# Editing a nanobody against UPF0147 protein GXO28_07170

The target is UPF0147 protein GXO28_07170 from Methanopyri.

Target sequence: MTDYSQIFEQCRQLLDERIIQDDQIPRNVRRAAKKAIEILEDEGQSPGVRASTAISTLEEVVNDQNTPEYARPVLLQVIAALEQVRDEV

Starting nanobody, numbered sequentially along the chain: QVQLQESGGGLVQAGDSLRLSCAASGRVFSILIMGWFRQAPGKEREFVAGIEWLTGSTHYADFVKGRFTISRDNVKNTVYLQMNSLKPEDTAVYYCAADKNGYGRYTPSAFNYWGQGTQVTVSS

Predicted complex (target, then binder):
């Protein structure tokens, strides 16, 4: 249980540093990352719902043709980490 | 923005074990993957082992399967390489590397940050 909040914070930091702060990444991809962070921070929802909804949000952009090749590994690792949380809760 | 410092190398006999450590400092929260590479005299730097920072998933070169184990401590921001059943062929400088932007590739050019290396020497 304590592991999900640490994982969510690590995901937030990685998305902020590697996606949101990079102006070379298209705005729709950066907006999806911001939305995912907002979803993960919504303590009014269960960790499983937060993880599932954030995954769906990031999946909308991970395979977008305009998503830079270097951004995809970041998005995919975040999705994989959130899947671990979703599957354990 | 990330600094890496290896430790734990030394001179050992064939069959011995060593544990290497790599301490990361700076903007460690932006690390995606860490790994170990090695370079023997006259040879190219080659991949040994890697670990995904968030998931903990591990990857190994074929030549080290079953003998080496990579692990991490996210609290200490440290990666370890446990090397068992060492052979003279394992003699090399071992480098810690971090922050890969290439999908699924473990070549030296795919890593942005490097330590200075630690010597491992395995005698017969």
């Amino acid at each position: 249980m304590t592991d999900y909040s640490q994982i969510f914070e690590q995901c937030r930091q990685l998305l902020d540093e590697r996606i949101i702060q990079d102006d070379q990444i298209p705005r729709n991809v950066r907006r999806a990352a911001k939305k995912a962070i907002e979803i993960l921070e919504d303590e009014g929802q269960s960790p499983g719902v937060r993880a599932s909804t954030a995954i769906s949000t990031l999946e909308e952009v991970v395979n977008d043709q305009n998503t830079p090749e270097y951004a995809r590994p970041v998005l995919l690792q975040v999705i994989a980490a959130l899947e671990q949380v979703r599957d354990e809760v | 923005q990330v600094q890496l410092q290896e430790s734990g190398g030394g001179l050992v006999q064939a069959g011995d074990s060593l544990r290497l450590s790599c301490a990361a400092s700076g903007r460690v929260f932006s690390i995606l993957i860490m790994g170990w590479f090695r370079q023997a005299p006259g040879k190219e730097r080659e991949f040994v082992a890697g670990i995904e920072w968030l998931t903990g998933s591990t990857h190994y070169a074929d030549f080290v399967k079953g003998r080496f184990t990579i692990s991490r401590d996210n609290v200490k921001n440290t990666v370890y390489l446990q090397m068992n059943s060492l052979k003279p062929e394992d003699t090399a400088v071992y480098y810690c590397a971090a922050d890969k932007n290439g999908y699924g590739r473990y070549t030296p050019s795919a890593f942005n940050y490097w330590g200075q290396g630690t010597q491992v020497t395995v005698s017969s």

Nothing here is measured: all structures and binding effects are model predictions.

## Design 1

The binder gets lysine in place of Leu32 (CDR1) and valine in place of Leu54 (CDR2). Both leucines meet target Leu14 and Gln77; Leu32 also covers Pro73 and Val74, and Leu54 covers Gln10, Val78 and Ala81. Is this a predicted gain or loss for binding?

A large loss, with no reliable pose. Charge and reduced reach may both suit this largely nonpolar helical surface poorly.

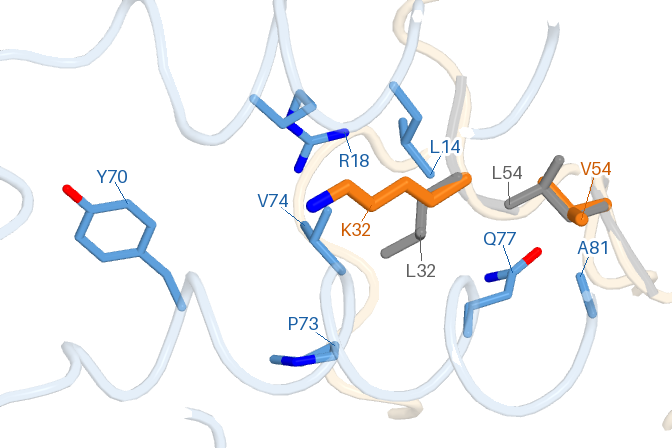
Lys32 and Val54 overlaid on the earlier pose near target Leu14 and Gln77, with old side chains gray, new ones orange and target residues blue. Here and below, any dashes link polar atoms that lie close in one sampled model; the text counts only contacts that most of the models share.

## Design 2

True or false: threonine in place of Ile31, which grazes target Leu14, and arginine in place of Leu54, which nestles against it, weaken predicted binding.

True, severely. The model cannot place the binder confidently. Arginine probably brings too much length and charge to leucine's site.

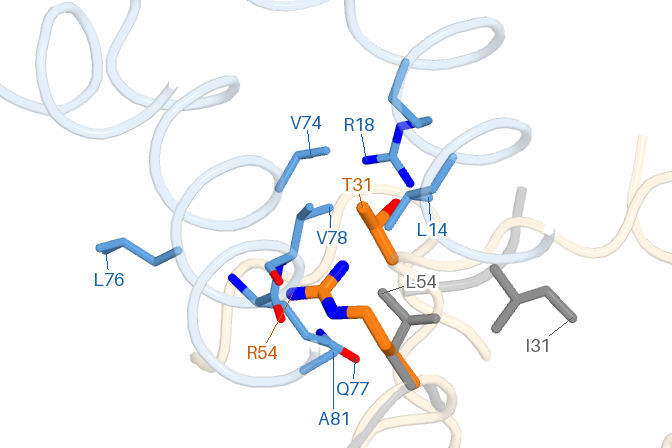
Thr31 and Arg54 overlaid on the earlier pose near target Leu14 and Val78.

## Design 3

Take lysine in place of Leu54, beside target Leu14 and Val78, and leucine in place of Tyr103 (CDR3), which brushes target Pro73. Is the predicted effect on affinity positive, negative or null?

Strongly negative, with no dependable pose. Three different replacements of Leu54 now share this result, suggesting that leucine's shape and hydrophobicity both matter.

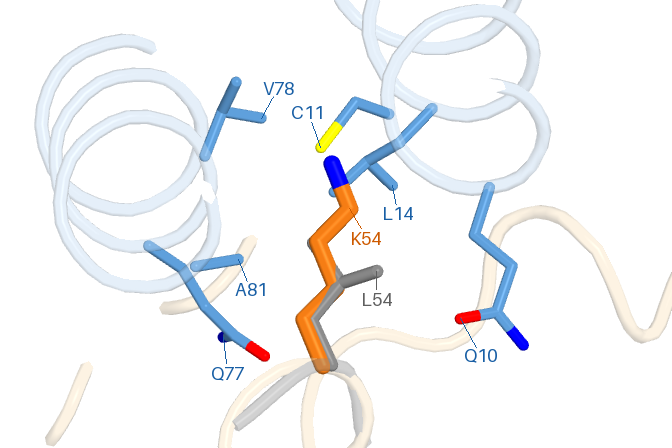
Lys54 overlaid on the earlier pose among target Leu14, Val78 and Ala81.

## Design 4

Would histidine in place of Leu32, which rests on target Pro73 and Val74, and isoleucine in place of Gly102, which skims Pro73, be a modelled gain or loss?

A heavy loss, leaving the pose uncertain. A polar ring may fit leucine's site badly, though added bulk at 102 could contribute.

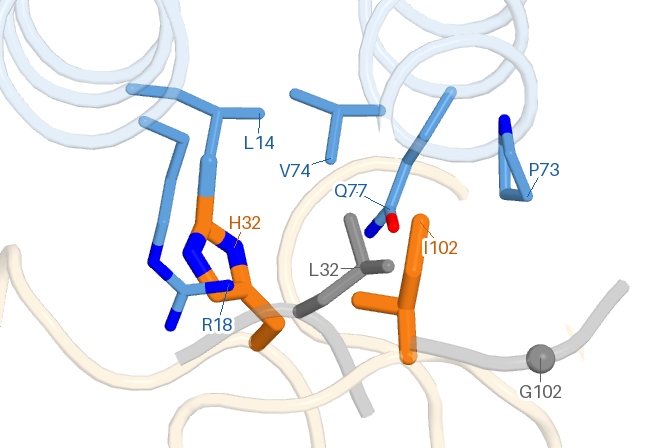
His32 and Ile102 near target Pro73 and Val74.

## Design 5

Binder Glu52 lightly touches target Gln77, as Tyr103 does target Pro73. True or false: tyrosine in place of Glu52 and aspartate in place of Tyr103 weaken predicted binding.

False; it improves, and both edits carry forward in the best design so far. Tyr52 lies against Gln77, while Asp103 grazes target Tyr70 and Pro73. Binder Thr55 gains a hydrogen bond to Gln77 as residues 32, 53 and 54 lose their backbone bonds to it. The ring's broader contact may help, but neither edit is tested alone.

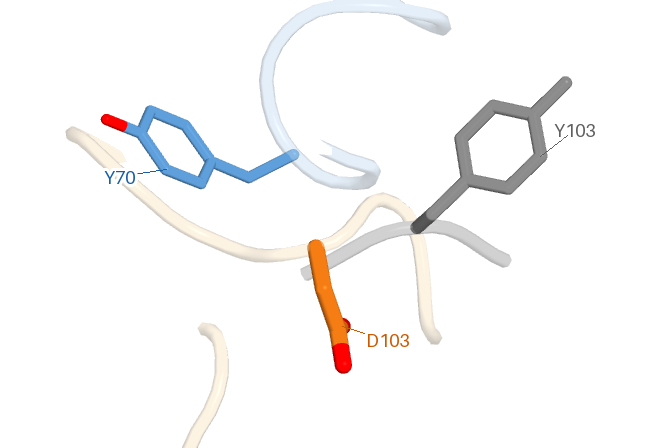
Asp103 near target Tyr70, with the old binder laid onto the new pose.

## Design 6

Binder Ser30 contacts target Glu17 and makes a backbone hydrogen bond with Arg18; Thr55 bonds to target Gln77 and rests on Ala80 and Ala81. Is the predicted effect of threonine in place of Ser30 and lysine in place of Thr55 positive, negative or null?

Very negative, with no convincing pose. Both sites may favor their compact original side chains.

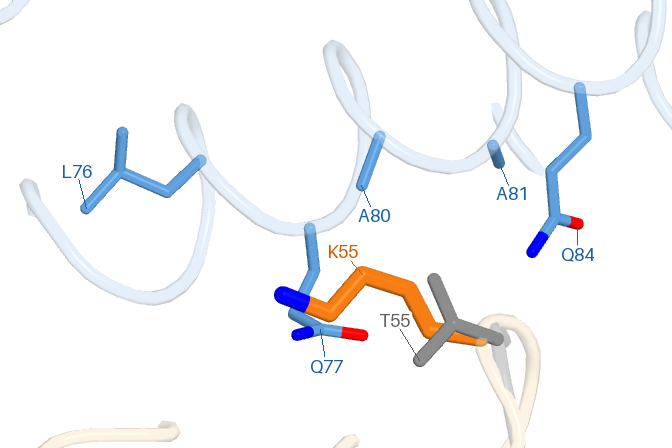
Lys55 overlaid on the earlier pose near target Gln77, Ala80 and Ala81.

## Design 7

Binder Arg27 forms a salt bridge with target Glu17, which Ser30 also touches. Are methionine in place of Arg27 and glutamate in place of Ser30 a predicted gain or loss?

A large loss. Met27 finds no stable contact, and Glu30 retains only the backbone bond with target Arg18. Other contacts shift, and binder Thr55 loses its hydrogen bond to target Gln77. Removing a positive charge and adding a negative one near Glu17 is a plausible cause.

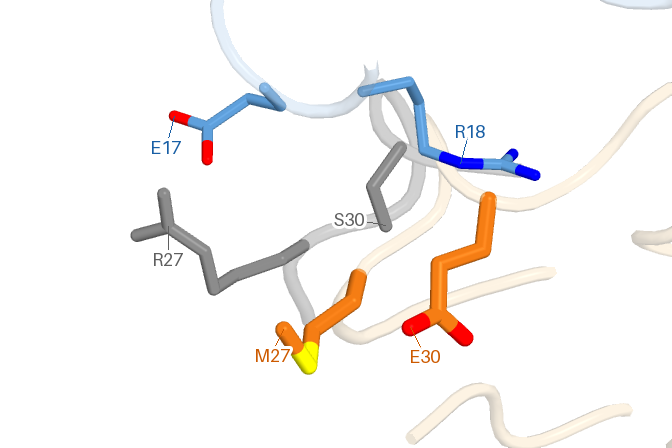
Met27 and Glu30 near target Glu17 and Arg18.

## Design 8

True or false: glutamine in place of Arg27, the partner of target Glu17, and tryptophan in place of Tyr52, which leans on target Gln77, lower predicted affinity.

True, sharply, and no trustworthy pose emerges. Glutamine cannot form the salt bridge, and tryptophan may be too bulky.

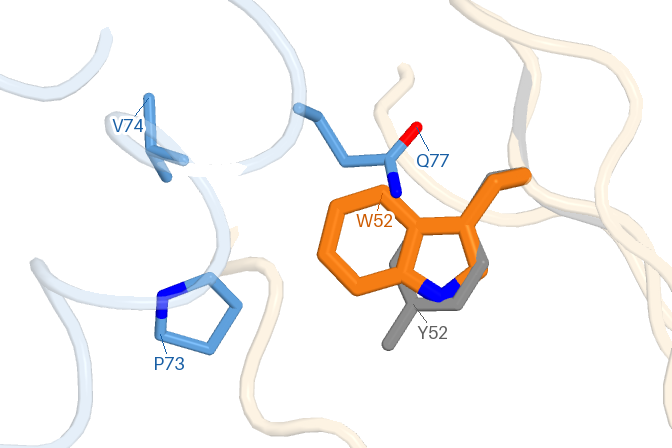
Trp52 overlaid on the earlier pose near target Pro73 and Gln77.

## Design 9

Binder Gly102 only skims target Arg18 and Tyr70, and Thr107 has no lasting contact. Is the modelled effect of tyrosine in place of Gly102 and valine in place of Thr107 positive, negative or null?

Positive, so both join the best design so far. Tyr102 settles against target Pro73, while Val107 stays out of steady contact. Aromatic rings often pack well on proline, making tyrosine the likelier contributor.

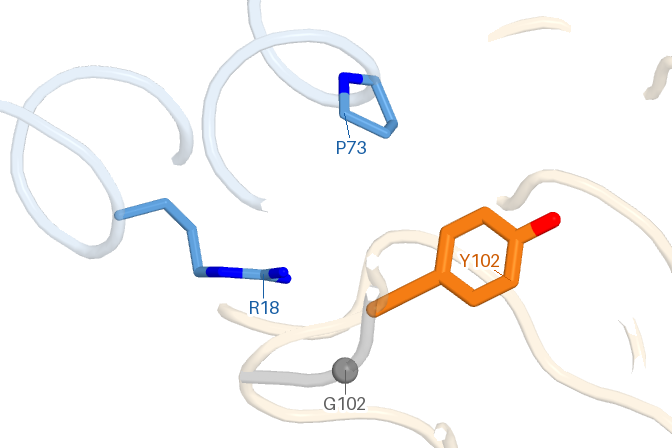
Tyr102 near target Arg18 and Pro73.

## Design 10

Binder Leu32 now covers target Pro73, Val74 and Gln77, and Tyr102 shares Pro73. Would serine in place of Leu32 and tryptophan in place of Tyr102 be a predicted gain or loss?

A steep loss, without a reliable pose. Serine probably leaves the nonpolar patch uncovered; tryptophan's role is unclear.

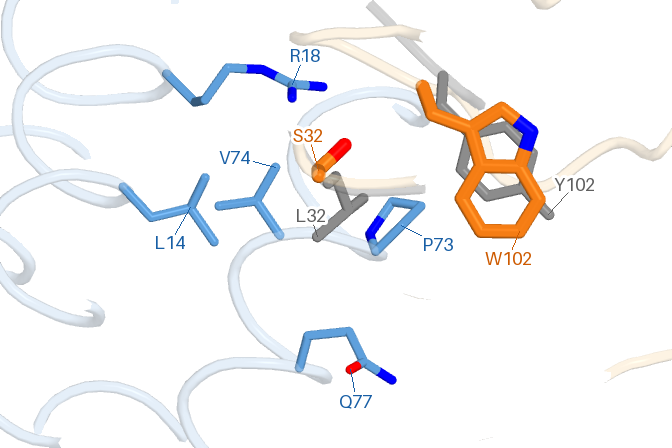
Ser32 and Trp102 overlaid on the earlier pose near target Pro73 and Val74.

## Design 11

True or false: aspartate in place of Leu32 and threonine in place of Tyr52, both of which contact target Gln77, weaken modelled binding.

True, greatly. The binder has no clear placement. Aspartate would put charge against target Pro73 and Val74, and threonine may not reach Gln77.

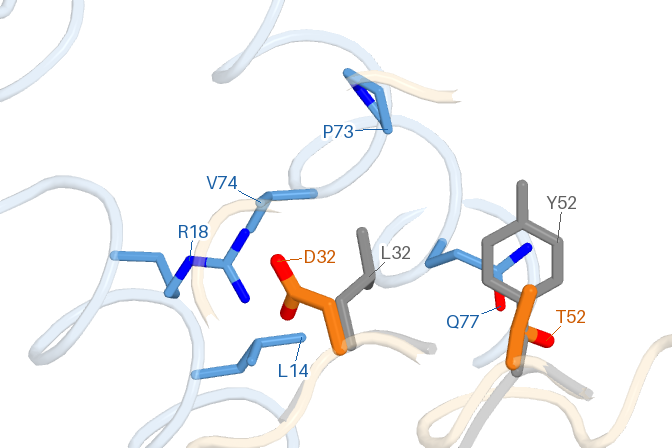
Asp32 and Thr52 overlaid on the earlier pose near target Val74 and Gln77.

## Design 12

Binder Ile31 brushes target Leu14 and Arg18, while Leu32 sits on Pro73 and Val74. Is the predicted effect of valine in place of Ile31 and phenylalanine in place of Leu32 positive, negative or null?

Strongly negative, with the pose unresolved. Both edits are nonpolar, so shape seems to matter as well as hydrophobicity.

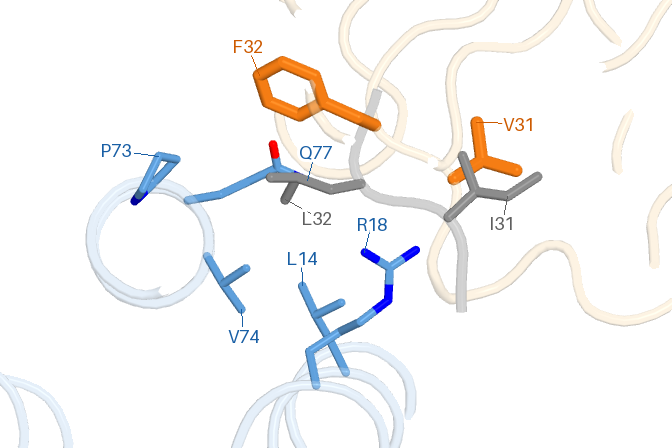
Val31 and Phe32 near target Leu14, Pro73 and Val74.

## Design 13

Consider phenylalanine in place of Ser30, beside target Glu17 and Arg18, and isoleucine in place of Tyr52, against target Gln77. Is that a predicted gain or loss?

A major loss, with no credible pose. A ring may crowd serine's site, while isoleucine lacks tyrosine's flat face.

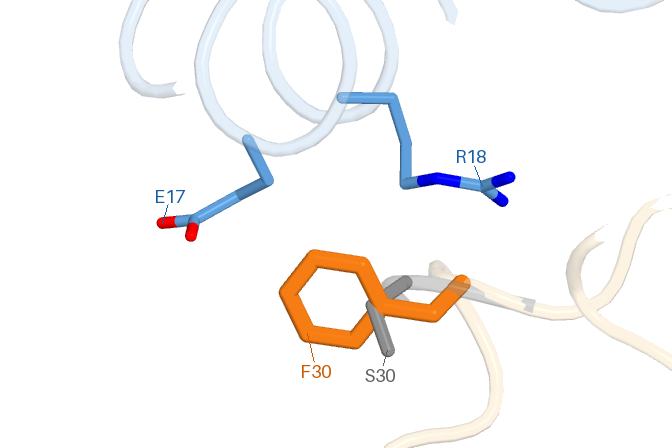
Phe30 near target Glu17 and Arg18.

## Design 14

True or false: tyrosine in place of Ser30, next to target Glu17, and glutamate in place of Tyr102, on target Pro73, reduce predicted affinity.

True, by a wide margin, and the pose is uncertain. Every larger residue tried at 30 accompanies a loss, hinting at limited room. Glutamate also gives up the ring on Pro73.

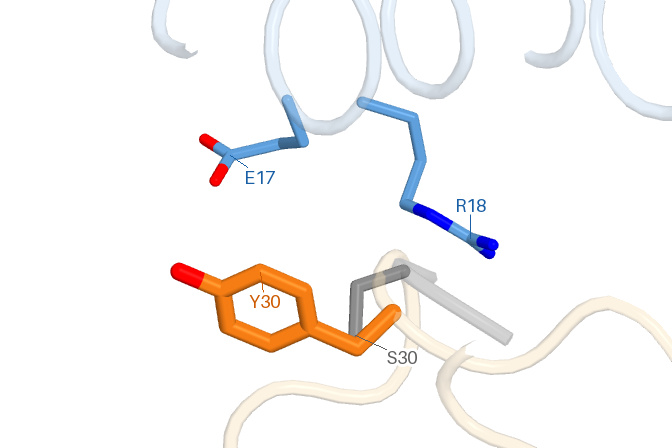
Tyr30 near target Glu17 and Arg18.

## Design 15

Binder Tyr52 rests on target Gln77, while Trp53 has no persistent contact. Is the computed effect of phenylalanine in place of Tyr52 and leucine in place of Trp53 positive, negative or null?

Positive, and both enter the best design so far. Phe52 keeps the Gln77 contact, so the hydroxyl appears dispensable, and Leu53 gains none. The contacts do not explain the improvement.

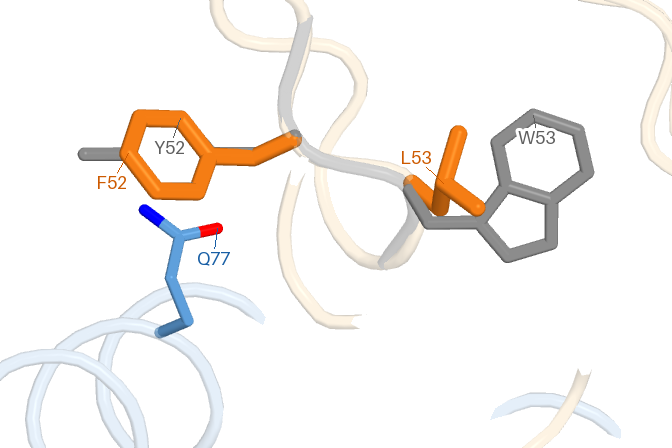
Phe52 and Leu53 near target Gln77.

## Design 16

Binder Phe29 lies across target Gln13 and Glu17, and Gly104 grazes target Pro73. Would lysine in place of Phe29 and leucine in place of Gly104 be a modelled gain or loss?

A large loss. Leu104 now presses on Pro73, but Lys29 keeps only Gln13, forming no salt bridge with Glu17. Losing the aromatic surface may outweigh the new contact, or leucine may strain the loop.

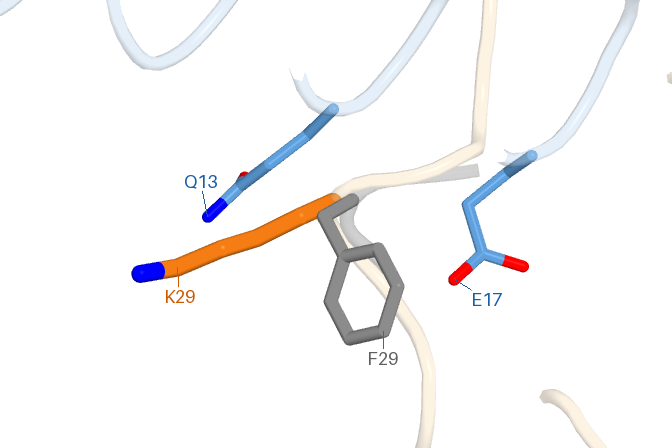
Lys29 near target Gln13 and Glu17.

## Design 17

Binder Leu32 covers target Pro73 and Val74, and Lys100 has a backbone hydrogen bond with target Arg18. True or false: glutamine in place of Leu32 and tyrosine in place of Lys100 weaken predicted binding.

True, drastically, with no dependable pose. Another polar residue at 32 is the likelier cause, although Tyr100 could also disturb CDR3.

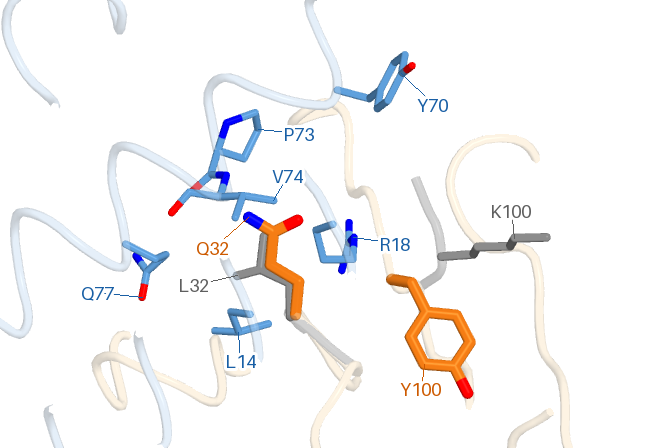
Gln32 and Tyr100 overlaid on the earlier pose near target Arg18 and Val74.

## Design 18

Binder Arg27 pairs with target Glu17, and Thr55 contacts target Gln77, Ala80 and Ala81. Is the predicted effect of lysine in place of Arg27 and serine in place of Thr55 positive, negative or null?

Negative, though less so than the other losses. Lys27 preserves the salt bridge. Ser55 keeps the Gln77 hydrogen bond and adds a backbone bond with target Gln84, but its packing disappears, as does binder Leu54's on Gln77. Threonine's methyl group probably matters.

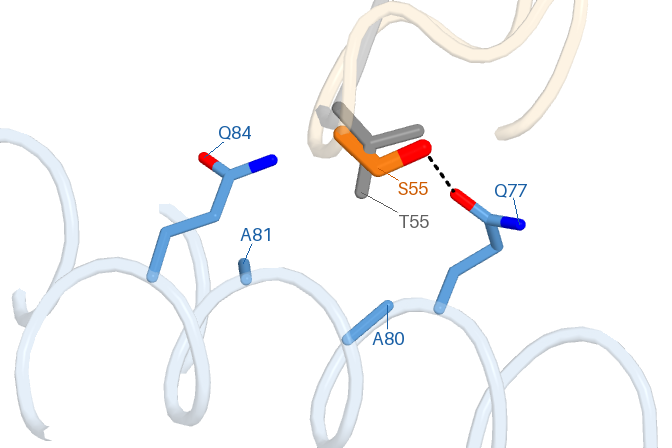
Ser55 near target Gln77, Ala80, Ala81 and Gln84.

## Design 19

Are asparagine in place of Leu32 and phenylalanine in place of Tyr102, both of which contact target Pro73, a predicted gain or loss?

A large loss, with no reliable pose. Phenylalanine retains the ring, so suspicion falls mainly on the polar replacement for leucine.

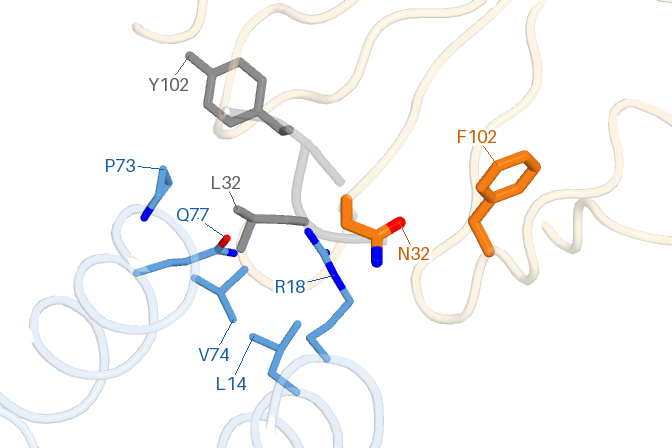
Asn32 and Phe102 overlaid on the earlier pose near target Pro73 and Val74.

## What does this target want from a binder?

Design 15 is the best overall, with a confidently modelled interface and far better predicted binding than the start. It carries Phe52, Leu53, Tyr102, Asp103 and Val107.

Final sequence: QVQLQESGGGLVQAGDSLRLSCAASGRVFSILIMGWFRQAPGKEREFVAGIFLLTGSTHYADFVKGRFTISRDNVKNTVYLQMNSLKPEDTAVYYCAADKNYDGRYVPSAFNYWGQGTQVTVSS

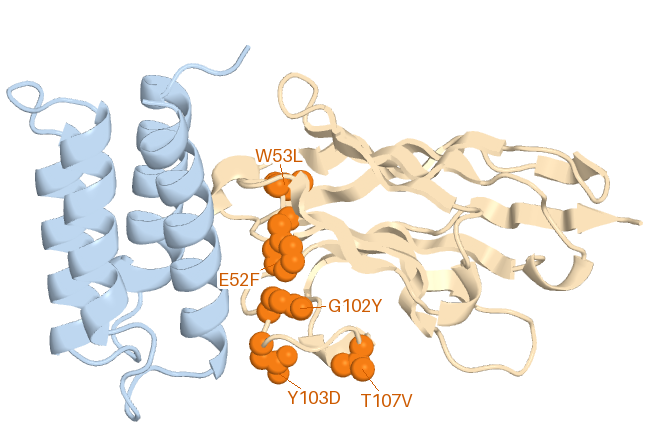
The final complex, with the target pale blue, the binder pale orange and changed side chains as orange spheres.

The predictions favor two leucines on the target's helices: binder Leu32 against Pro73, Val74 and Gln77, and Leu54 against Gln10, Cys11, Leu14, Gln77, Val78 and Ala81. Beside target Gln77, they favor a single aromatic ring at binder position 52 and threonine at 55, which combines hydrogen bonding with packing.

Around target Glu17, they favor binder Arg27 for charge, Phe29 for surface contact and a small Ser30. In CDR3, Asp99 forms a salt bridge and Lys100 a backbone bond with target Arg18, Tyr102 covers target Pro73, and Asn101 and Asp103 meet target Tyr70.

Because edits come in pairs, each preference is an inference. The predictions argue against replacing either leucine, even with another nonpolar residue, and against enlarging Ser30, removing the charge at 27, or giving up the rings at 29, 52 and 102.